# Substitutions in a minibinder against the TMED1 GOLD domain

The starting design was a 94-residue minibinder modelled along an edge strand of its target, the GOLD domain of mouse transmembrane emp24 domain-containing protein 1 (TMED1). All structures and outcomes here are model predictions, untested by experiment.

Target sequence: KQCFYQSAPANASLETEYQVIGGAGLDVDFTLESPQGVLLVSESRKADGVHTVEPTEAGDYRLCFDNSFSTISEKLVFFELIF

Starting design: GIKFEEKEKVLEPSEESLEELKKIALEFVKDDERLQEYVKIIFGIALKRYRENPNDKRIRILNFALGLGDALFNLKIFIDKKGKIKLKIIKRIN

Structure prediction before any mutation:
């Protein structure tokens, strides 16, 4: 499981896109949490996803990619953050 | 314990700068043929994204992560608030 943090100001926009571009099954578990710990996105075994948070809350958003369901393959994940 | 190596570079945004950052990233992973292939894939995507949106002024952060539960390699390419293109690489060395 790898998590990434992106700080956002209040009342702004945060766009994210991810794609699994390598690894068996081409899938990954994805979560996005607000600075207050609210689970905004939870996707299981997806090849890709696109999400927008608007308006943002002030603080750090937490994006996590979890490959714990796979014991035999690493994953190469592309993701993009736009703000 | 676990040790990491890091590399950073900042350049003016251009296709030429992306090619230079690719050379820097390939040298950083020169001892790992698998990571070399991933760097080539990553920069192929980065060049395509740049060509599609060369005039987009929003802050764009392109990230690539590789791992099986522990971070083995993370490569970040982004345009900062001053409009410069930055490369950040972290890899595990033990």
């Amino acid at each position: 499981k790898q998590c990434f943090y992106q700080s956002a100001p209040a009342n702004a926009s945060l766009e994210t896109e991810y794609q699994v571009i390598g690894g068996a099954g081409l899938d990954v578990d994805f979560t996005l949490e607000s600075p207050q710990g609210v689970l905004l996105v939870s996707e299981s075994r997806k090849a890709d996803g696109v999400h927008t948070v608007e308006p943002t809350e002030a603080g750090d958003y937490r994006l996590c990619f979890d490959n714990s369901f796979s014991t035999i393959s690493e994953k190469l994940v592309f993701f993009e953050l736009i703000f | 314990g676990i040790k990491f190596e890091e590399k950073e570079k900042v350049l003016e945004p251009s296709e030429e700068s992306l090619e230079e950052l690719k050379k820097i990233a390939l040298e950083f992973v020169k001892d790992d043929e698998r990571l070399q292939e991933y760097v080539k894939i990553i920069f192929g995507i980065a060049l395509k994204r740049y060509r599609e949106n060369p005039n987009d002024k929003r802050i764009r952060i392109l990230n690539f992560a590789l791992g099986l539960g522990d971070a083995l390699f993370n490569l970040k390419i982004f345009i900062d608030k001053k409009g410069k293109i930055k490369l950040k690489i972290i890899k595990r060395i033990n």

The binder's second strand extended the target's sheet, with binder I59, I61, N63 and A65 forming backbone hydrogen bonds to target F83, L81, F79 and V77, respectively. Binder I45, L62 and F64 gathered around target F78, while binder Y38 and L66 covered target L76. Salt bridges joined binder R34 to target E74, binder R49 to target E17 and E80, and binder R60 to target E80. Each variant was made from the best design so far.

## R to E at position 34 and I to L at position 45

Predicted binding after these substitutions was far worse than that of the starting design. In the binder's second helix, R34 had paired with target E74 and I45 had rested on target F78. The variant could not be placed reliably on the target. Repulsion between the new glutamate and E74 is plausible, but the two substitutions were not separated.

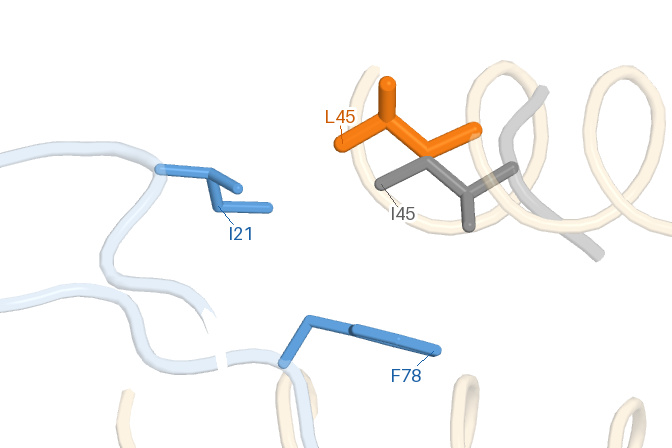
I to L at position 45, laid onto the earlier pose, with the old side chain gray, the new one orange and target I21 and F78 blue. The close-ups each come from a single predicted structure, whose polar contacts are dashed; only those that persist from model to model count as bonds in the text.

## R to M at position 49 and L to E at position 66

This pair was flagged as probably binding far more loosely than the starting design, and it yielded no dependable complex. Methionine could not replace the salt bridges from binder R49 to target E17 and E80, while glutamate put a negative charge where binder L66 had lain against target E74 and L76. Either may have contributed.

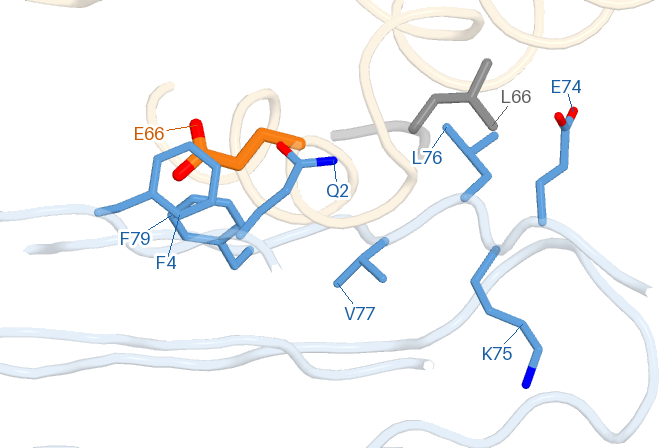
L to E at position 66, laid onto the earlier pose near target E74, K75 and L76.

## L to R at position 72

Carrying R72 in its third strand, the design was predicted to be a stronger binder, and the substitution was kept. The leucine had only grazed target E74, whereas arginine formed a salt bridge with it. A long, positive side chain apparently suited this acidic loop residue.

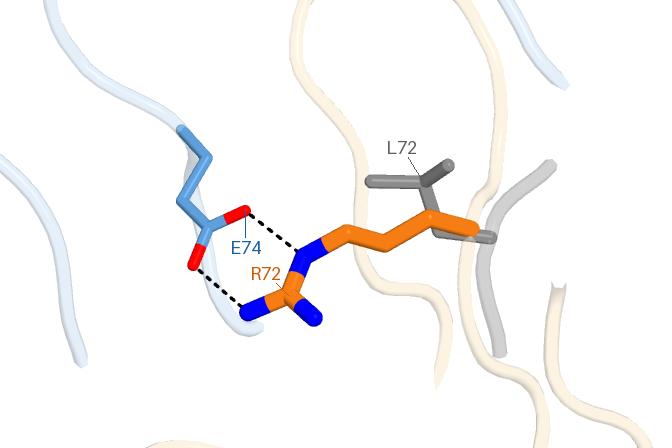
L to R at position 72, beside target E74.

## G to L at position 69

Relative to the best design so far, leucine here was predicted to strongly disfavor complex formation. Binder G69 had sat in a loop, in faint contact with target K1, and the variant had no trustworthy placement. So small a contact does not explain the loss, but the loop may need glycine's small size or backbone freedom.

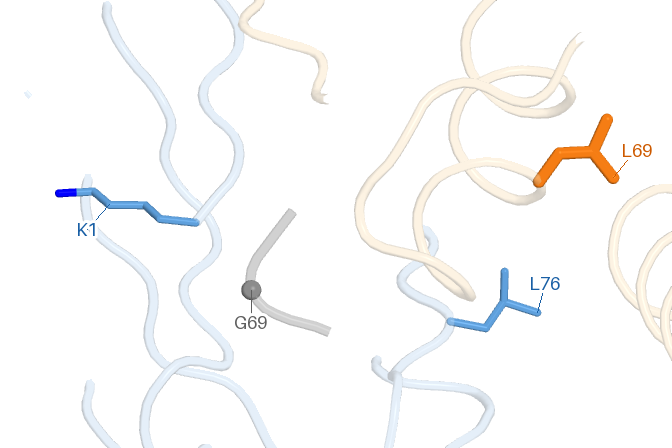
G to L at position 69, laid onto the earlier pose with target K1 and L76.

## I to L at position 61 and N to W at position 63

Once both substitutions were made, the binder was expected to grip more loosely than the best design so far. Binder W63 lay against target F4 and F79, and binder L68 gained contact with target T71. However, the backbone hydrogen bonds to target L81 and F79 disappeared, as did the contact between position 61 and target F83. The added packing seemingly did not make up for poorer strand pairing.

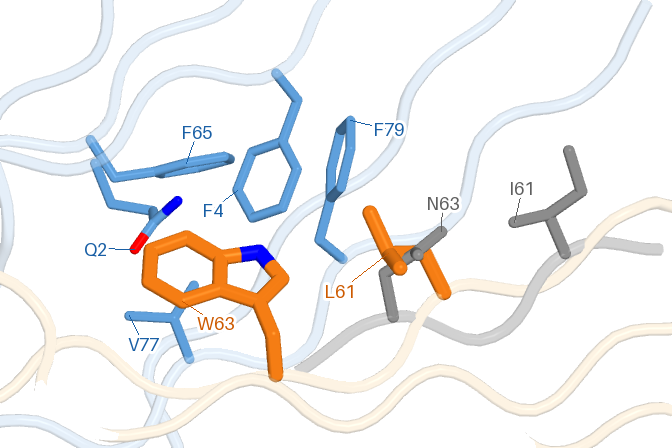
N to W at position 63 and I to L at position 61 near target F4 and F79, with the old binder laid onto the new pose.

## I to W at position 61 and G to Y at position 69

Computed binding with these two aromatic residues was far worse than that of the best design so far. No reliable structure showed whether position 61 still met target L81 and F83. The result was consistent with a need for glycine at 69, although the bulky tryptophan could also have interfered.

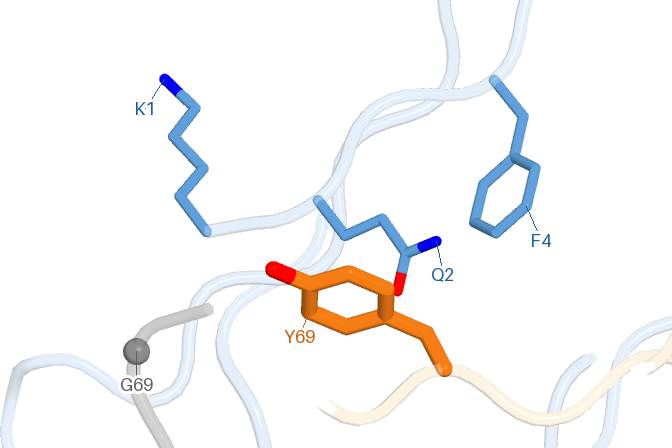
G to Y at position 69, laid onto the earlier pose with target K1, Q2 and F4.

## F to Y at position 4 and I to T at position 59

In predicted affinity, this variant was indistinguishable from the best design so far, and it was not kept. Binder position 4 made no lasting target contact with either residue. Binder T59 retained both the backbone hydrogen bond and the packing with target F83, suggesting that a smaller branched side chain sufficed there.

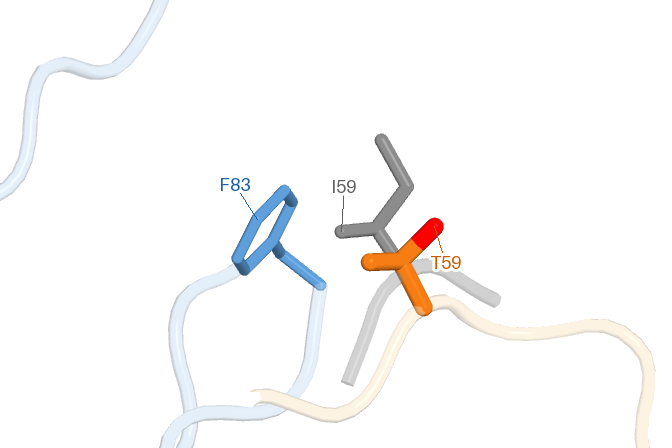
I to T at position 59, beside target F83.

## R to N at position 49

With N49, the design was predicted to be a weaker binder than the best so far. The arginine had bridged target E17 and E80 and leaned on target F78, but asparagine only brushed E80. It probably lacked both the reach and the charge to engage this patch from the helix.

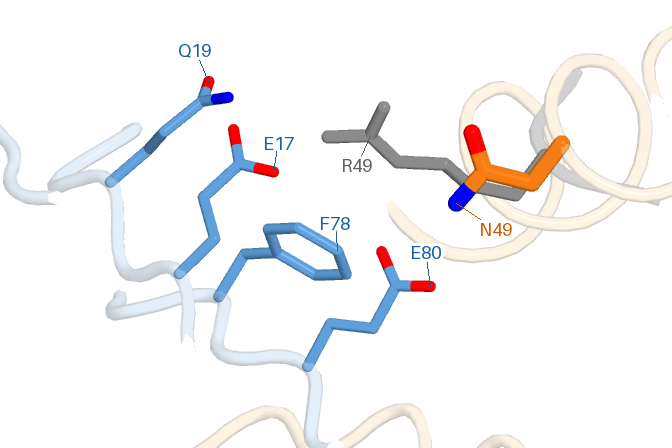
R to N at position 49, with target E17, Q19, F78 and E80.

## F to L at position 64

Leucine at this second-strand position seemed to leave modelled complex formation unaffected, and the best design so far stood. Binder F64 had rested on target F78, whereas L64 only skimmed target L76 and V77. Binder R49 also lost its salt bridge to target E17. Neither that bridge nor an aromatic ring at 64 appeared essential.

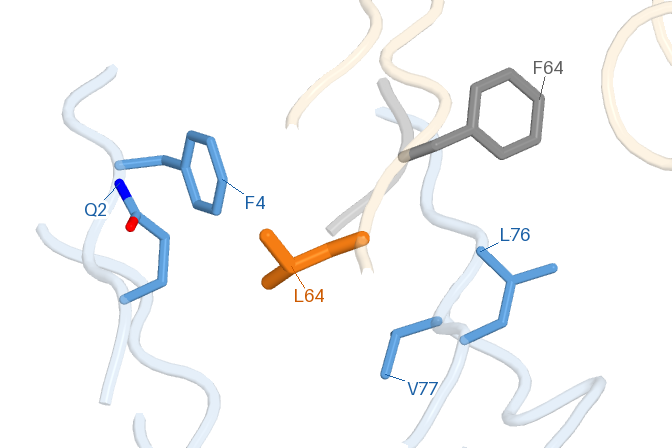
F to L at position 64 near target L76 and V77, with the old binder laid onto the new pose.

## L to E at position 66

With this substitution alone, the binder was expected to hold the target more loosely than the best design so far. Binder E66 hydrogen-bonded to the backbone of target K1, touched K1 and N67, and paired its backbone with target K75. The leucine's contacts with target E74 and L76 were lost, along with that of binder R49 with target F78. The polar contacts were apparently a poor exchange for nonpolar packing.

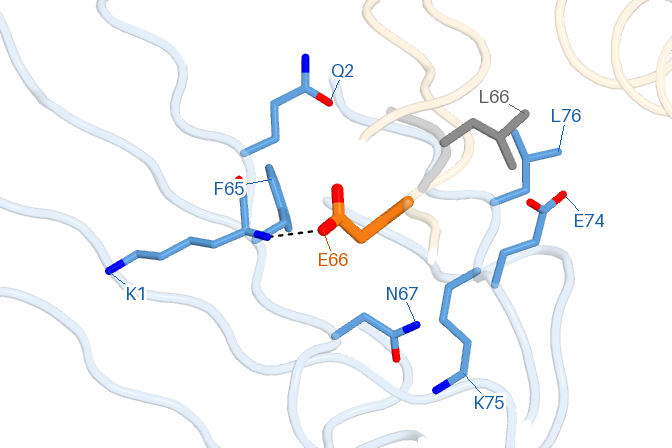
L to E at position 66, with target K1, N67, E74, K75 and L76.

## A to T at position 65 and L to R at position 66

Predicted binding after this pair was far worse than that of the best design so far, with no credible arrangement of the complex. Binder A65 had touched target F4 and paired with target V77. Arginine, like glutamate, may have been a poor replacement for leucine against target L76, but the threonine's share was unknown.

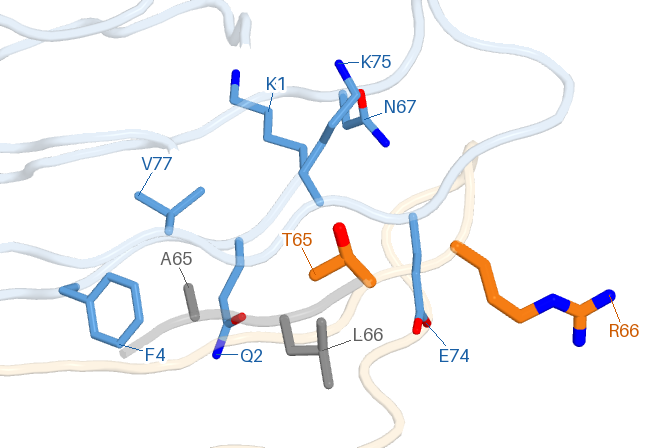
L to R at position 66 and A to T at position 65, laid onto the earlier pose near target F4, E74 and V77.

## F to R at position 64

Arginine here was flagged as probably binding far more loosely than the best design so far. The phenylalanine had contacted target F78, and the variant found no settled position. Since leucine had been tolerated, the likelier problem was a charge in a nonpolar patch rather than loss of the ring.

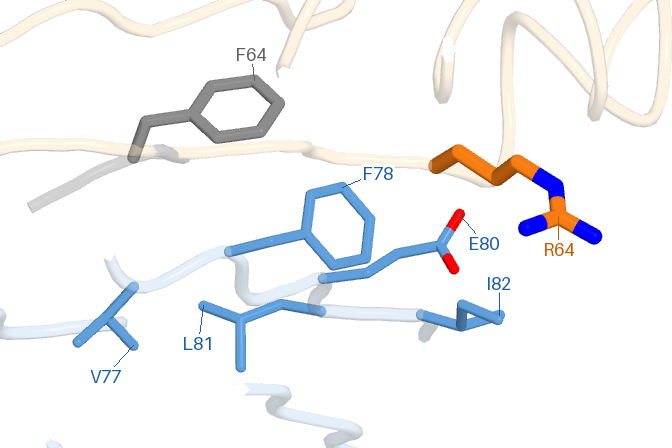
F to R at position 64, laid onto the earlier pose with target V77, F78 and E80.

## A to F at position 65

Carrying phenylalanine at 65, the design was predicted to be a far stronger binder, and it became the best so far. The alanine side chain had reached only target F4. The ring contacted target Q2, F4, F65, V77 and F79 while the backbone bond to V77 held, so it probably filled a largely hydrophobic hollow. Elsewhere, binder R58 gained a salt bridge to target E15, binder N63 met target F4, and the backbone of binder L68 bonded to target N67.

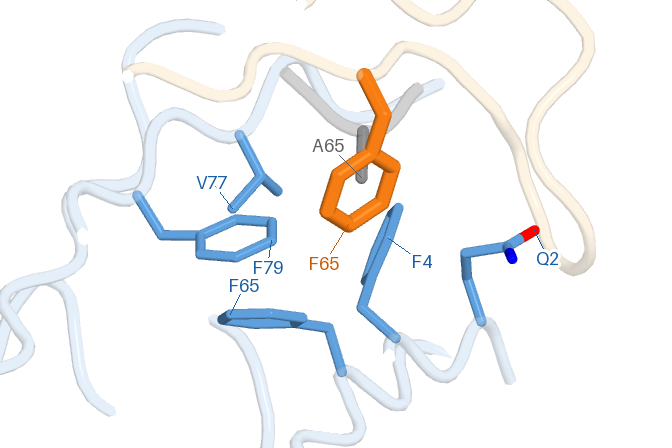
A to F at position 65, among target Q2, F4, F65, V77 and F79.

## R to E at position 49

Relative to the best design so far, this charge reversal was predicted to disfavor complex formation. The salt bridges to target E17 and E80 and the contact with target F78 gave way to a likely repulsive approach to E80. Binder I45, N63 and G67 also lost contacts with target I21, F4 and N67, respectively. As with asparagine, the result suggested a preference for a long, positive side chain.

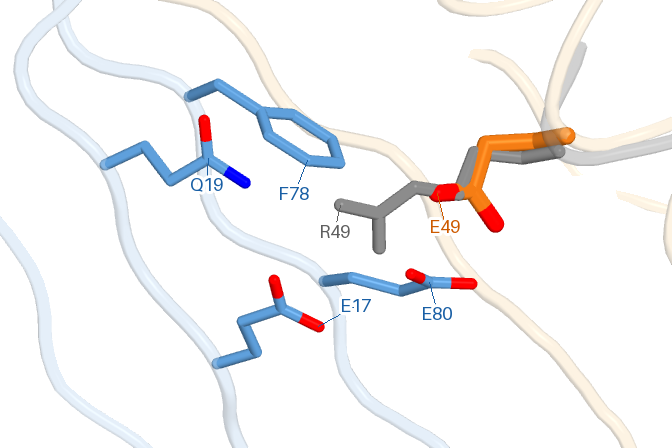
R to E at position 49, with target E17, Q19, F78 and E80.

## L to Y at position 68

With tyrosine in this loop, the binder was expected to grip about as tightly as the best design so far, which was retained. Binder Y68 kept the backbone bond to target N67 and contacts with target T71 and S73, and it added hydrogen bonds to the backbone of target S70 and T71. Losing contact with target E74, and the bond from binder G67 to target N67, may have offset those gains.

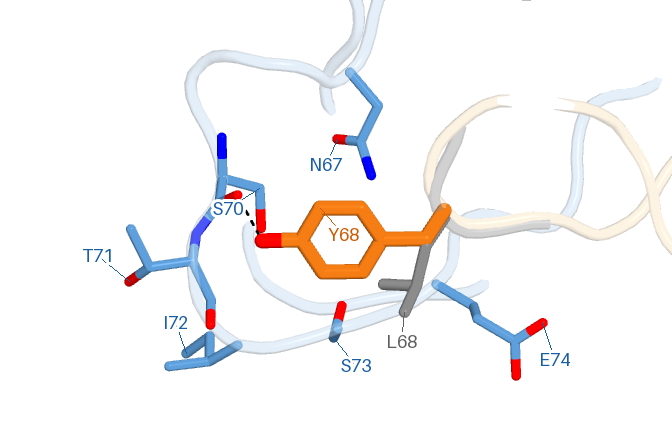
L to Y at position 68, with target N67, S70, T71 and S73.

## F to L at position 64 and F to E at position 78

Computed binding after these substitutions was better than that of the best design so far, and both were kept. Binder L64 preserved the phenylalanine's contacts with target I21 and F78 and added target L76. Binder position 78, in the third strand, had no persistent target contact before or after. Binder R34 regained its salt bridge to target E74, and binder R49 and R60 settled against target E80. Meanwhile, R49 released target E17 and F78, and binder I45 left target I21. Leucine alone had been neutral before binder F65 was present, so the gain could not be assigned to either substitution.

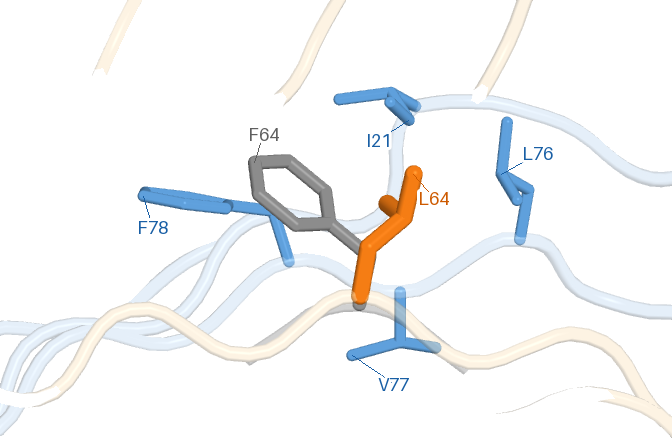
F to L at position 64, with target I21, L76, V77 and F78.

## L to W at position 64

Tryptophan was flagged as probably giving far looser binding than the best design so far. It touched target F78 but no longer I21 or L76. Binder R49 returned to target E17 and F78, while packing was lost between binder I45 and target F78, and between binder R49 and R60 and target E80. The double ring was perhaps too large for a site that accepted leucine and phenylalanine.

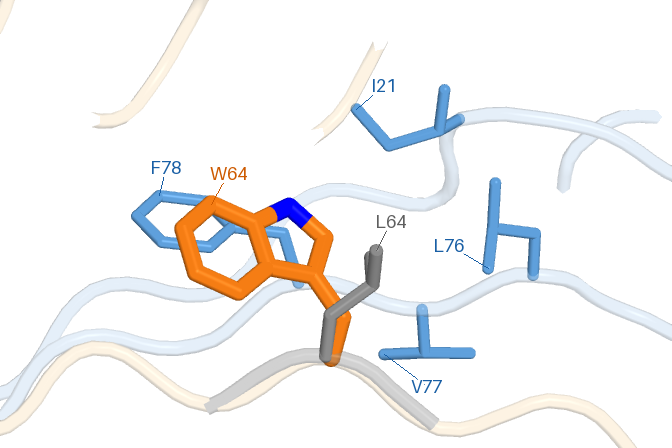
L to W at position 64, with target I21, L76, V77 and F78.

## I to H at position 61

Carrying H61, the design was predicted to bind no differently from the best so far, and the substitution was not adopted. Histidine kept the backbone bond to target L81 and the contact with target F83, and it hydrogen-bonded to target Q6, which isoleucine had simply touched. Binder R34 lost its bridge to target E74, and binder R49 and R60 their packing on target E80. Intact strand pairing may explain the tolerance.

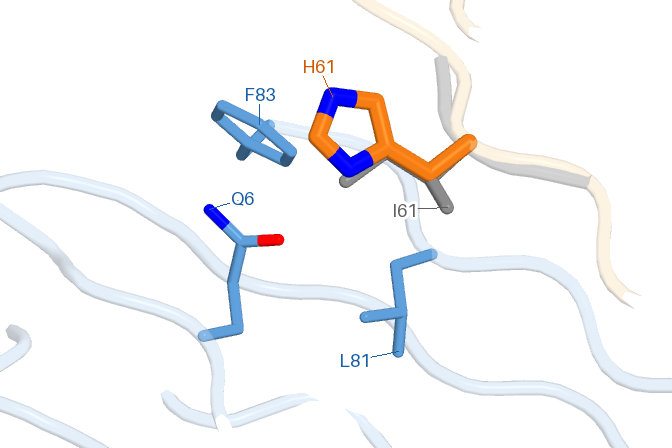
I to H at position 61, with target Q6, L81 and F83.

## The final design and what the predictions favor

The best design overall carried L to R at position 72, A to F at position 65, F to L at position 64 and F to E at position 78. It was predicted to bind far better than the starting design, with a confidently modelled interface.

Final design: GIKFEEKEKVLEPSEESLEELKKIALEFVKDDERLQEYVKIIFGIALKRYRENPNDKRIRILNLFLGLGDARFNLKIEIDKKGKIKLKIIKRIN

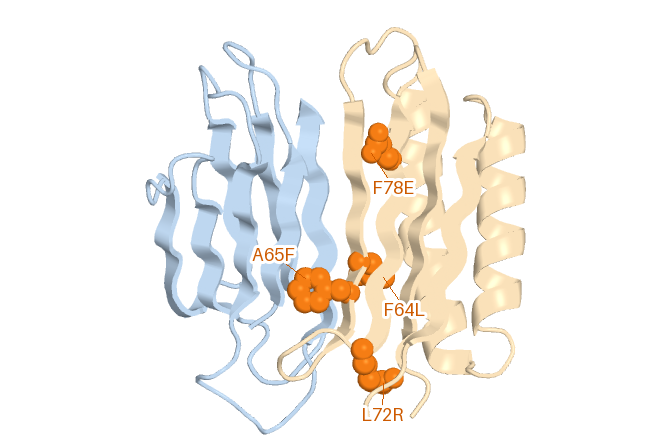
The final complex, with the target pale blue, the binder pale orange and side chains that differ from the start as orange spheres.

The predictions favored a binder strand, spanning positions 59 to 67, paired backbone to backbone with target K75 to F83. Along it, they favored phenylalanine at 65 to reach target F4, F65 and F79, a nonpolar residue no larger than phenylalanine at 64 near target I21 and F78, and leucine at 66 against target L76. Around this core, arginines met the target's glutamates. The evidence was clearest for binder R49 with target E80 and binder R72 with target E74, and binder R34, R58 and R60 supplied further bridges.

Binder positions 59, 61 and 68 accepted threonine, histidine and tyrosine, respectively, each keeping its backbone bond. The predictions argued against charge at 64 or 66, tryptophan at 64, a short or acidic residue at 49, a bulky replacement for G69, and substitutions that broke the strand pairing.